# Substitutions in a minibinder against ectodysplasin A

A protein surface built largely from strands poses a chemical problem: a binder has to cover its nonpolar side chains closely while leaving nearby charges and backbone groups with partners or access to water. Here that surface belongs to ectodysplasin A from Callorhinchus milii, and the binder is a 68-residue design with two helices.

Target sequence, possibly a single domain: MAVVHLQGHDSVIQVKQGGVLADWVRSSLNHKVFRLHSRSGELEVLMDGTYFIYSQVEVYYINFTDFASHEVLIDRTPFLQCTRSVENRKSKFNTCYTAGVCPLKARQKITVKMTYEDTVVNMSRHTTFFGAVRLNESL

Starting binder: DEPMTPEEIAFLIEISEASLAELQKQLAELKASGGKMSPEKKAAMIDQKEEAIKVEKKILPKLRKMQQ

Computed backbone of the complex, before any changes:
């Protein structure tokens, strides 16, 4: 079972132009199946297959949005979207987890993009992560 | 075809357990919502979350088996 798990690098960032999260830290990466383009935040698949793709992002709402919202893109095409209301009693933050199954071809790239400009993201390795599992069983 | 280390497997199990619980919580919230979402979009989101839960439930025991 080929796995990749990418974590945040324990910083708080304000996402600007484009909104793509980058500088992921490898926790686990199967080099035969995955390639991480760290500076662009692109996770490339090297083999055709069916993939379980998952992501979670922790959002702080310093800049007046009421939603934690991000998308998972396949080659710039939206595949998954995750949106949650911010808890409103103490600090303006929430996490949003999404996952899905997608057939991919070799050289396709997976990215995590914040829906809103000026989103403040907690790139905590515990709460902000992104990964995939190649489903080679039952195919 | 490098095997995962015991530390990598243990961490993925921790993540998988938390993620499954979160997906189940989000599914329940989505089913209970009467919000502004069209019935077709709500049904599609429910189907997507149910499929993710099914896959997560298949992945988790495989990770636990690898830990042994």
């Amino acid at each position: 079972m080929a796995v990749v798990h990418l974590q945040g690098h324990d910083s708080v960032i304000q996402v600007k132009q484009g909104g793509v999260l980058a500088d992921w830290v490898r926790s686990s990466l199967n080099h035969k199946v995955f390639r991480l383009h760290s500076r662009s935040g692109e996770l490339e698949v090297l083999m055709d297959g069916t993939y379980f793709i998952y992501s979670q992002v922790e959002v702080y709402y310093i800049n007046f949005t009421d939603f934690a919202s991000h998308e998972v893109l396949i080659d710039r095409t939206p595949f998954l979207q995750c949106t949650r209301s911010v808890e409103n009693r103490k600090s303006k933050f929430n996490t949003c987890y999404t996952a899905g199954v997608c057939p991919l071809k070799a050289r396709q790239k997976i990215t995590v993009k914040m829906t809103y400009e000026d989103t403040v993201v907690n790139m905590s390795r515990h709460t902000t992560f992104f990964g995939a599992v190649r489903l080679n069983e039952s195919l | 075809d490098e095997p995962m280390t015991p530390e990598e497997i243990a961490f993925l199990i921790e993540i998988s357990e938390a993620s499954l619980a979160e997906l189940q919580k989000q599914l329940a919230e989505l089913k209970a919502s009467g919000g502004k979402m069209s019935p077709e979009k709500k049904a599609a989101m429910i189907d997507q979350k149910e499929e993710a839960i099914k896959v997560e439930k298949k992945i988790l025991p495989k990770l636990r088996k690898m830990q042994q």

All structures here are predicted, and every gain or loss in binding is a computer model's judgment of them, with nothing measured. Each mutant is made from, and compared with, the current lead, which is initially the starting binder.

## Threonine in place of Glu8

Problem: What does threonine do in place of Glu8, in the binder's first helix?

Solution: Predicted binding is stronger. Glu8 only grazes the target's Ser27 and Ser28, whereas Thr8 hydrogen-bonds to Ser27, perhaps because its short, hydroxyl-bearing side chain suits the distance. The binder's opening loop also engages: Asp1 bonds to the backbone of target His31, and Glu2 gains a salt bridge to target Arg26 and a backbone hydrogen bond to target Leu29. This mutant becomes the current lead.

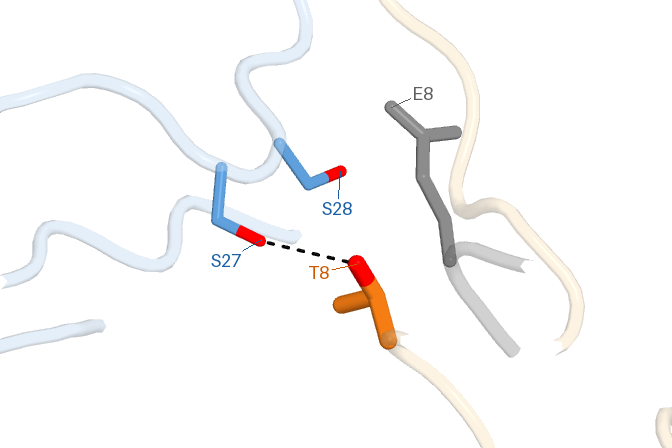
Threonine in place of Glu8 near target Ser27 and Ser28, with the old side chain gray, the new one orange and target residues blue. Each close-up shows one of several predicted models, with close polar atoms joined by dashes; the text goes by what most predictions agree on, which may be fewer bonds.

## Aspartate in place of Glu2, methionine in place of Leu63

Problem: What follows from aspartate in place of Glu2, in the opening loop, with methionine in place of Leu63, in the second helix?

Solution: Computed binding is essentially unchanged. Asp2 keeps the links to target Arg26 and Leu29, losing a backbone hydrogen bond to target Ser28 but adding packing against Leu29. Met63 rests on target Met1, as leucine does. Both substitutions conserve the local chemistry, and neither is kept.

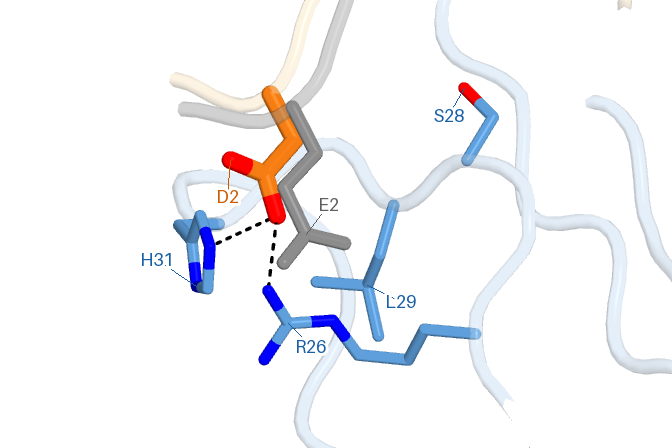
Aspartate in place of Glu2, with target Arg26, Ser28, Leu29 and His31.

## Arginine in place of Gln48

Problem: How does the second helix respond to arginine in place of Gln48?

Solution: The mutant comes out far behind in the prediction and is dropped. Gln48 lies against target Leu80, and a longer, charged side chain may suit that nonpolar neighbor poorly. The mutant cannot be placed reliably, so this is conjecture.

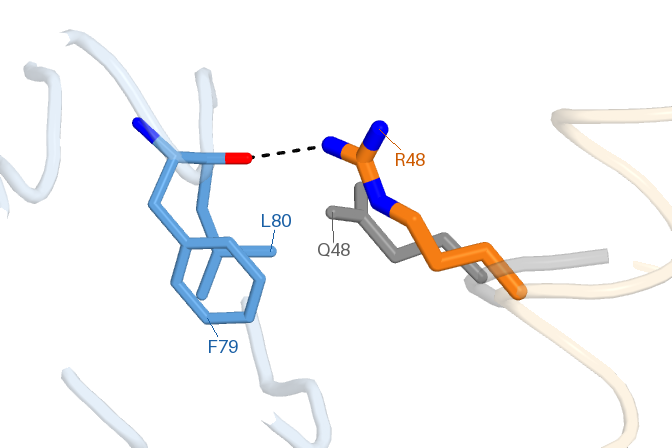
Arginine in place of Gln48, with target Phe79 and Leu80.

## Phenylalanine in place of Glu22

Problem: What happens with phenylalanine in place of Glu22, in the first helix?

Solution: Computed binding goes down sharply, and the current lead stands. Glu22 forms a salt bridge with target Arg84, which an uncharged ring cannot reproduce. That loss is a likely cause, although the ring's position is uncertain.

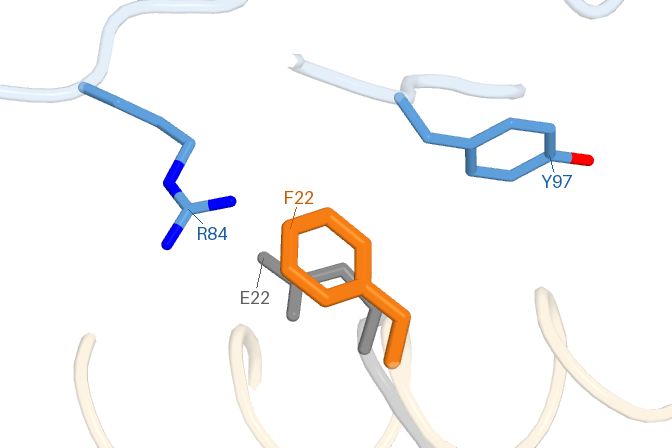
Phenylalanine in place of Glu22, with target Arg84 and Tyr97.

## Lysine in place of Glu22

Problem: What is the effect of reversing the charge, with lysine in place of Glu22?

Solution: Predicted binding is much weaker, so glutamate stays. No dependable structure emerges, but lysine would plausibly turn the attraction to target Arg84 into repulsion between positive charges.

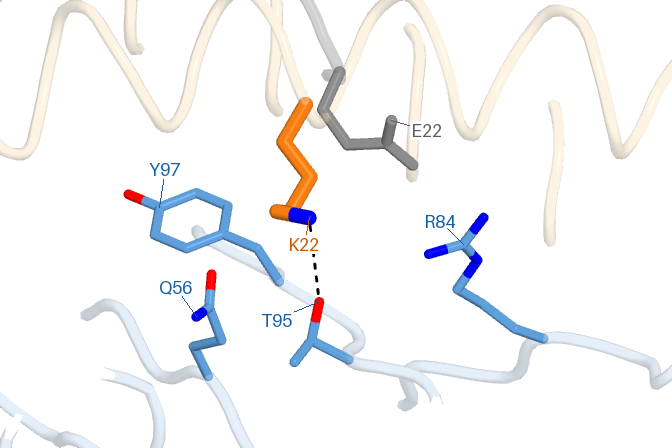
Lysine in place of Glu22, with target Gln56, Arg84, Thr95 and Tyr97.

## Arginine in place of Lys49, valine in place of Ile59

Problem: How does the second helix fare with arginine in place of Lys49 and valine in place of Ile59?

Solution: The pair is far inferior by the score and is discarded. Lys49 hardly reaches target Thr98, while Ile59 sits against target Phe52 and Val133. Smaller valine may cover that nonpolar patch less well, but the new contacts are uncertain and either substitution could be responsible.

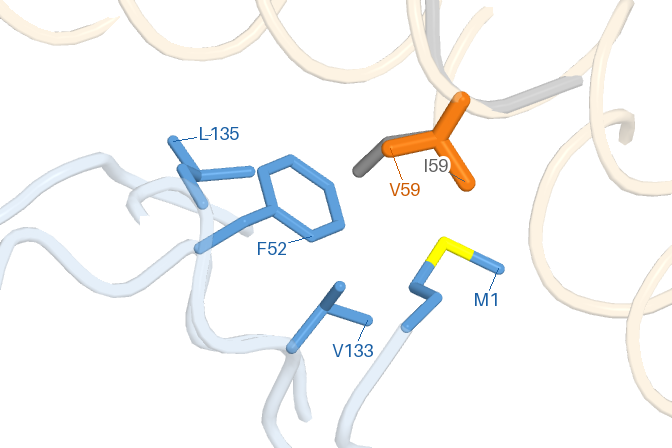
Valine in place of Ile59, laid onto the earlier design's pose, with target Met1, Phe52, Val133 and Leu135.

## Tyrosine in place of Leu12

Problem: What does tyrosine in place of Leu12 do to the first helix's fit?

Solution: The modelled interface deteriorates greatly, and the mutant is set aside. Leu12 leans on target His5. The mutant has no trustworthy placement, so contacts do not explain the size of the loss.

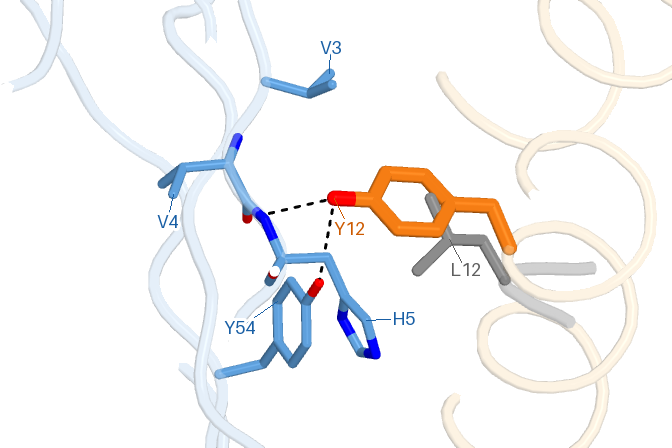
Tyrosine in place of Leu12, with target Val3, Val4, His5 and Tyr54.

## Valine in place of Ile15, threonine in place of Ile59

Problem: What comes of changing both helices, with valine in place of Ile15 and threonine in place of Ile59?

Solution: Computed binding falls steeply, and both isoleucines stay. Ile15 covers target Phe129, and Ile59 covers target Phe52 and Val133. The new arrangement is unresolved, but both replacements are smaller and threonine is polar, so lost hydrophobic packing at either position is plausible.

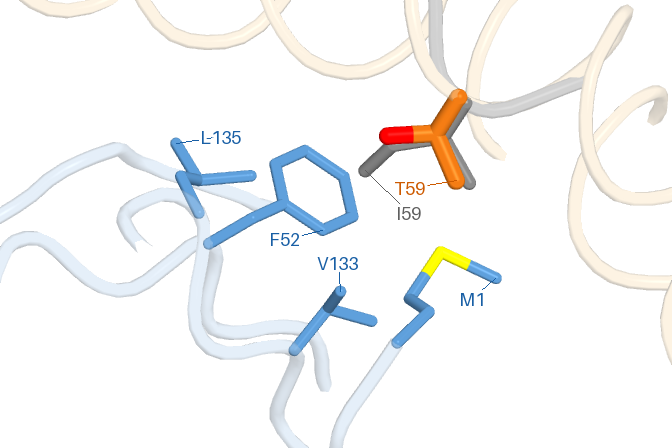
Threonine in place of Ile59, laid onto the earlier design's pose, with target Met1, Phe52, Val133 and Leu135.

## Isoleucine in place of Val55

Problem: What difference does isoleucine in place of Val55 make in the second helix?

Solution: It comes out behind in the prediction and is not kept. Val55 meets target Phe52, Val101 and Leu135, whereas Ile55 misses Leu135. The binder shifts, gaining some contacts, including a salt bridge from Asp1 to target Lys32, but losing its hydrogen bonds to target Leu29 and His31. The extra carbon may crowd a space that valine already fills.

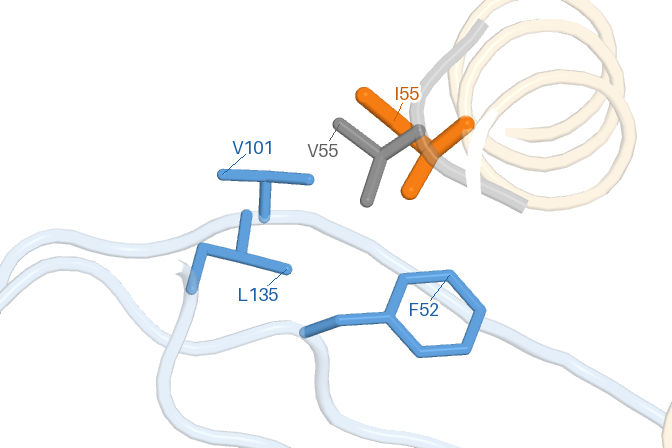
Isoleucine in place of Val55, with target Phe52, Val101 and Leu135.

## Glycine in place of Phe11, glutamine in place of Leu12

Problem: How do glycine in place of Phe11 and glutamine in place of Leu12 affect the design?

Solution: Predicted binding is far weaker, leaving the current lead as it is. Phe11 contacts target His5, His126 and Phe129, and Leu12 shares His5. Removing the ring and making its neighbor polar probably strips packing surface from the first helix, though the mutant's geometry is doubtful and the effects cannot be separated.

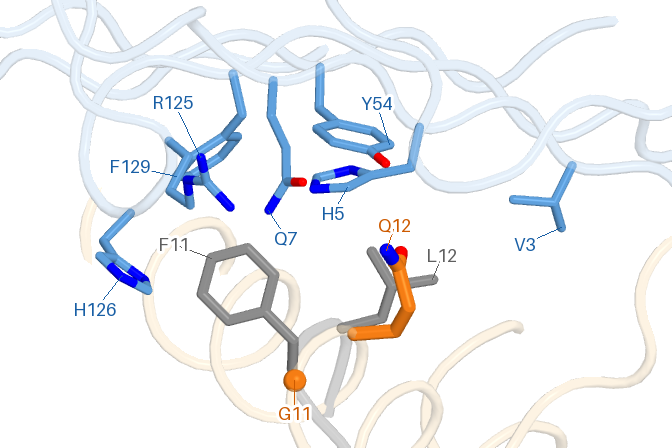
Glycine in place of Phe11 and glutamine in place of Leu12, laid onto the earlier design's pose, near target His5, His126 and Phe129.

## Glycine in place of Ala52

Problem: What results from glycine in place of Ala52, in the second helix?

Solution: The mutant is markedly inferior by the score, and alanine remains. Ala52 fits against target Gly100. Glycine removes the methyl group and tends to loosen helices; either effect could matter, and no reliable structure distinguishes them.

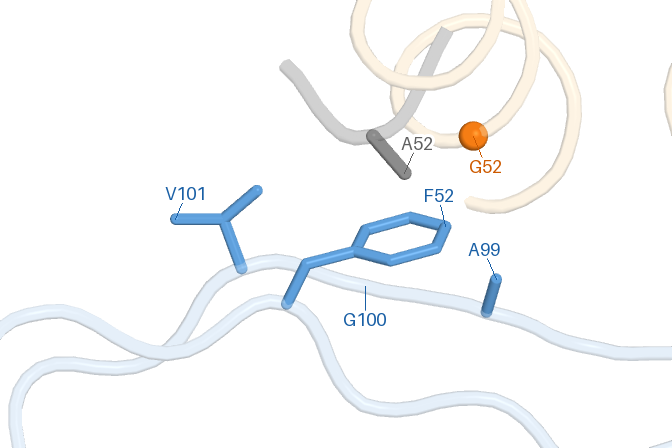
Glycine in place of Ala52, with target Phe52, Ala99, Gly100 and Val101.

## Phenylalanine in place of Leu12

Problem: How does phenylalanine perform in place of Leu12?

Solution: Computed binding goes down, and the substitution is dropped. Phe12 keeps leucine's contact with target His5 and adds target Val3, but the binder moves. Its opening loop loses bonds to target Arg26, Leu29 and His31, while target Arg84 gains both a salt bridge with binder Glu29 and a like-charged neighbor in binder Lys25. The gains apparently do not cover the losses.

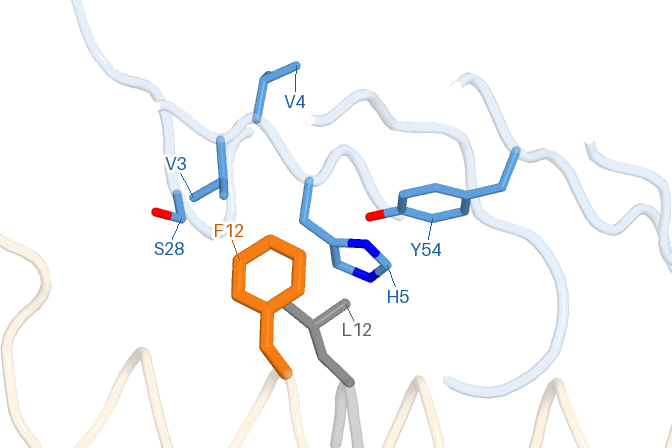
Phenylalanine in place of Leu12, with target Val3, Val4, His5 and Tyr54.

## Threonine in place of Ile15, aspartate in place of Glu56

Problem: What happens with threonine in place of Ile15 and aspartate in place of Glu56?

Solution: The modelled interface deteriorates, so neither is retained. Ile15 lies on target Phe129, and Glu56, in the second helix, on target Phe52. Both replacements offer less nonpolar surface to these rings, a possible explanation given that their own contacts remain unclear.

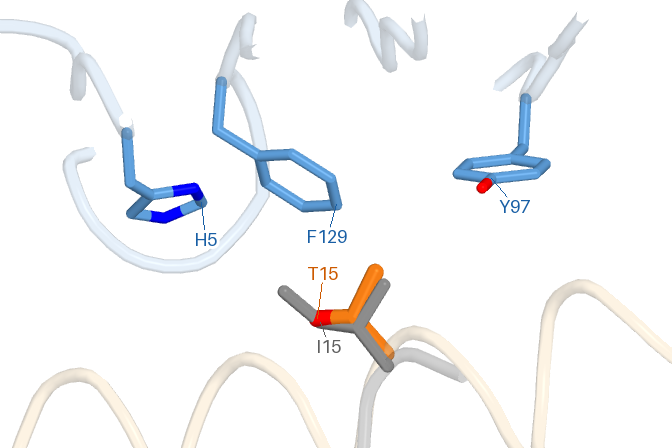
Threonine in place of Ile15, with target His5, Tyr97 and Phe129.

## Glutamine in place of Glu22, alanine in place of Leu23

Problem: Where do glutamine in place of Glu22 and alanine in place of Leu23 leave the design?

Solution: It comes out far behind in the prediction and is discarded. Neutral glutamine cannot keep the salt bridge to target Arg84, and alanine lacks the reach that puts Leu23 against target Tyr97. Either loss could contribute, and the mutant's placement is unsettled.

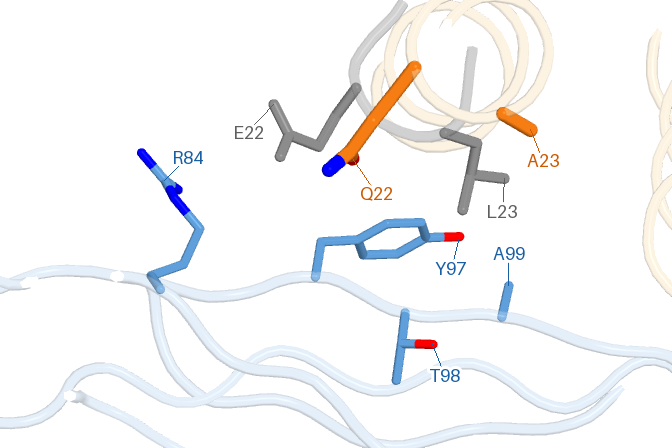
Glutamine in place of Glu22 and alanine in place of Leu23, with target Arg84, Tyr97, Thr98 and Ala99.

## Glutamate in place of Met4, tyrosine in place of Glu51

Problem: What do glutamate in place of Met4, in the opening loop, and tyrosine in place of Glu51, in the second helix, do together?

Solution: Predicted binding is weaker, and the current lead holds. Met4 touches target Val3, and Glu51 touches target Val101. A new charge beside the first valine or a bulky ring beside the second might fit poorly, but the structure is too uncertain to tell.

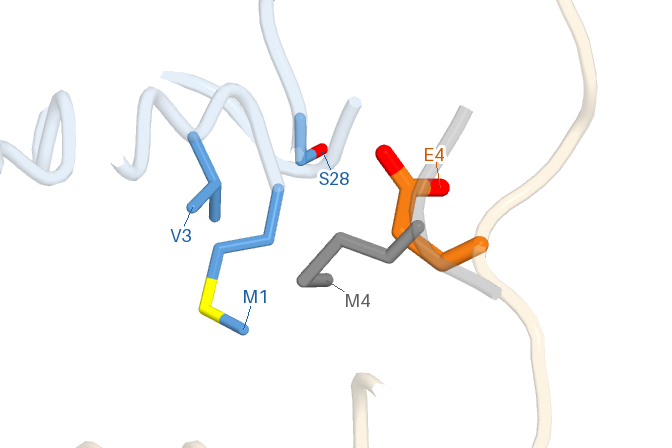
Glutamate in place of Met4, laid onto the earlier design's pose, with target Met1, Val3 and Ser28.

## Threonine in place of Glu2, tyrosine in place of Glu22

Problem: What is the result of threonine in place of Glu2 with tyrosine in place of Glu22?

Solution: Computed binding drops heavily, and the pair is rejected. Glu2 pairs with target Arg26 and Glu22 with target Arg84, and neither replacement has the charge for a salt bridge. No clear binding arrangement emerges, but the outcome matches the other mutants lacking Glu22.

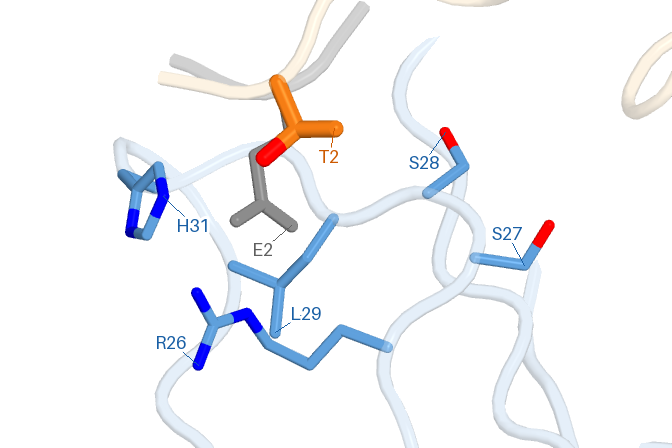
Threonine in place of Glu2, laid onto the earlier design's pose, near target Arg26, Ser28 and Leu29.

## Tyrosine in place of Leu12, glycine in place of Ser19

Problem: How does the first helix fare with tyrosine in place of Leu12 and glycine in place of Ser19?

Solution: The modelled interface improves greatly, and this mutant becomes the current lead. Where leucine meets target His5, Tyr12 nestles against target Val3, Tyr54 and Val133 and hydrogen-bonds to Tyr54 and the backbone of target Val4. Ser19 packs against and hydrogen-bonds to target Tyr97, which Gly19 only brushes.

The binder shifts, bringing Met4 onto target Met1 and Ile15 onto target Tyr54. It also gives up the loop's bonds to target Arg26, Leu29 and His31, and brings Lys25 near target Arg84.

Tyrosine alone is far inferior by the score, so glycine makes the difference in this background, perhaps by letting the helix settle where the ring and its hydroxyl both find partners. Glycine alone is untested.

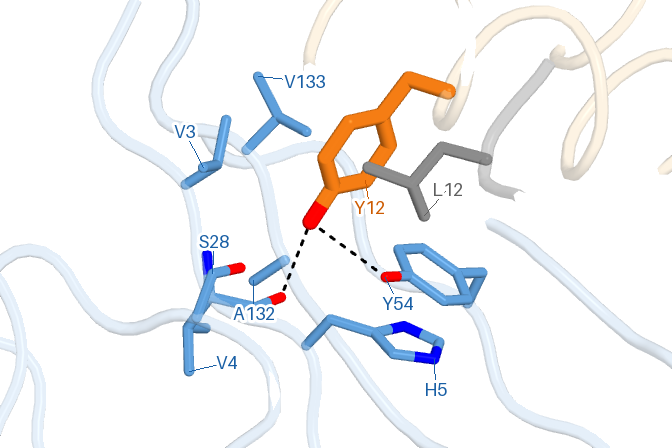
Tyrosine in place of Leu12, near target Val3, Val4, His5, Tyr54 and Val133.

## Lysine in place of Glu29

Problem: What does lysine in place of Glu29 do, farther along the first helix?

Solution: The mutant is inferior by the score and is not kept. Glu29 forms a salt bridge with target Arg84, while Lys29 finds no lasting partner. The binder shifts and gains some packing, but Tyr12 leaves target Val133 and Ile15 leaves target Tyr54. The salt bridge may therefore help position the whole helix.

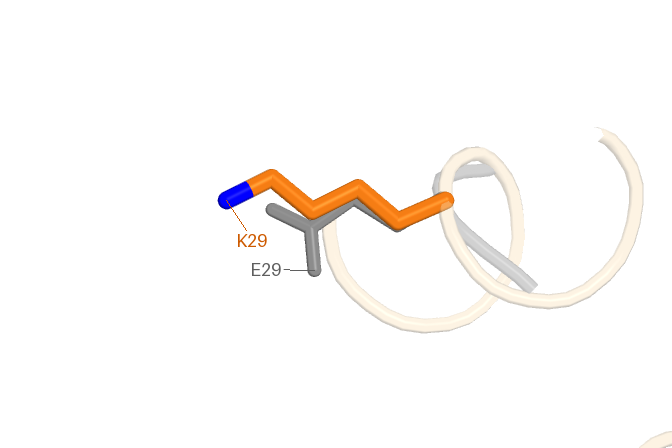
Lysine in place of Glu29, with the old binder laid onto the new pose and no target residue near enough to draw.

## Phenylalanine in place of Ile59

Problem: What changes with phenylalanine in place of Ile59?

Solution: Computed binding goes up, making this the current lead. In the shifted binder, Ile59 contacts target Phe52, Leu135 and Leu139. Phe59 keeps these and also reaches target Val133. The larger ring probably fills this nonpolar patch better, consistent with the losses in the double mutants carrying valine or threonine here.

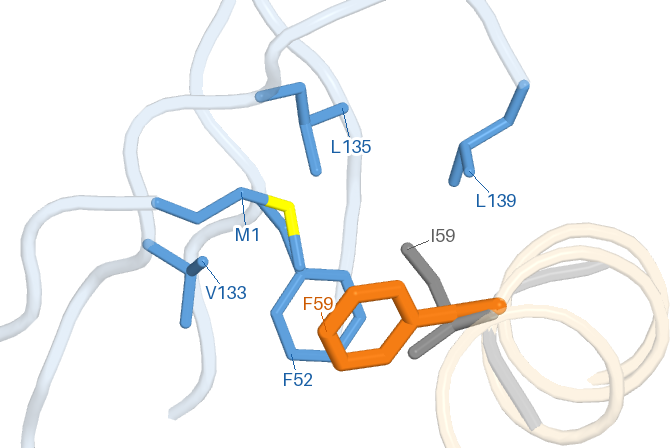
Phenylalanine in place of Ile59, with target Met1, Phe52, Val133, Leu135 and Leu139.

## The resulting design

The best design overall carries threonine in place of Glu8, tyrosine in place of Leu12, glycine in place of Ser19 and phenylalanine in place of Ile59. It comes out far ahead of the start in the prediction, with a confidently modelled interface.

Final binder: DEPMTPETIAFYIEISEAGLAELQKQLAELKASGGKMSPEKKAAMIDQKEEAIKVEKKFLPKLRKMQQ

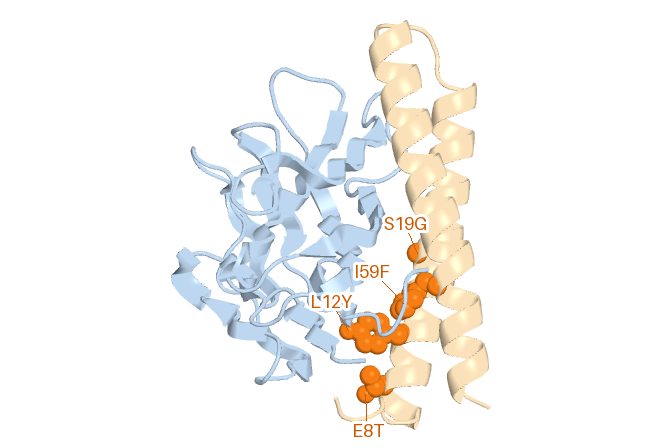
The whole final complex, with the target pale blue, the binder pale orange and side chains that differ from the start as orange spheres.

## What does this target want from a binder?

The predictions favor aromatic and nonpolar side chains across the target's strands. On the first helix, that means Tyr12, accompanied by Gly19, to combine packing with hydrogen bonds around target Val4 and Tyr54, flanked by Phe11 and Ile15. On the second, it means a large hydrophobic residue at 59 beside target Phe52, with compact alanine at 52 and valine at 55. Threonine is favored over glutamate at binder position 8, although in the final complex it rests on target Val3 instead of bonding to target Ser27.

They also favor acidic side chains at binder positions 22 and 29, facing target Arg84. The opening loop's polar bonds appear expendable when enough is gained elsewhere.

The predictions argue against removing the charge at binder position 22 or reversing it at 29, and against arginine at 48, glycine at 52, isoleucine at 55, or a ring at 12 while Ser19 remains. More tentatively, since the evidence comes from double mutants, they disfavor smaller or more polar side chains at binder positions 11, 15 and 59.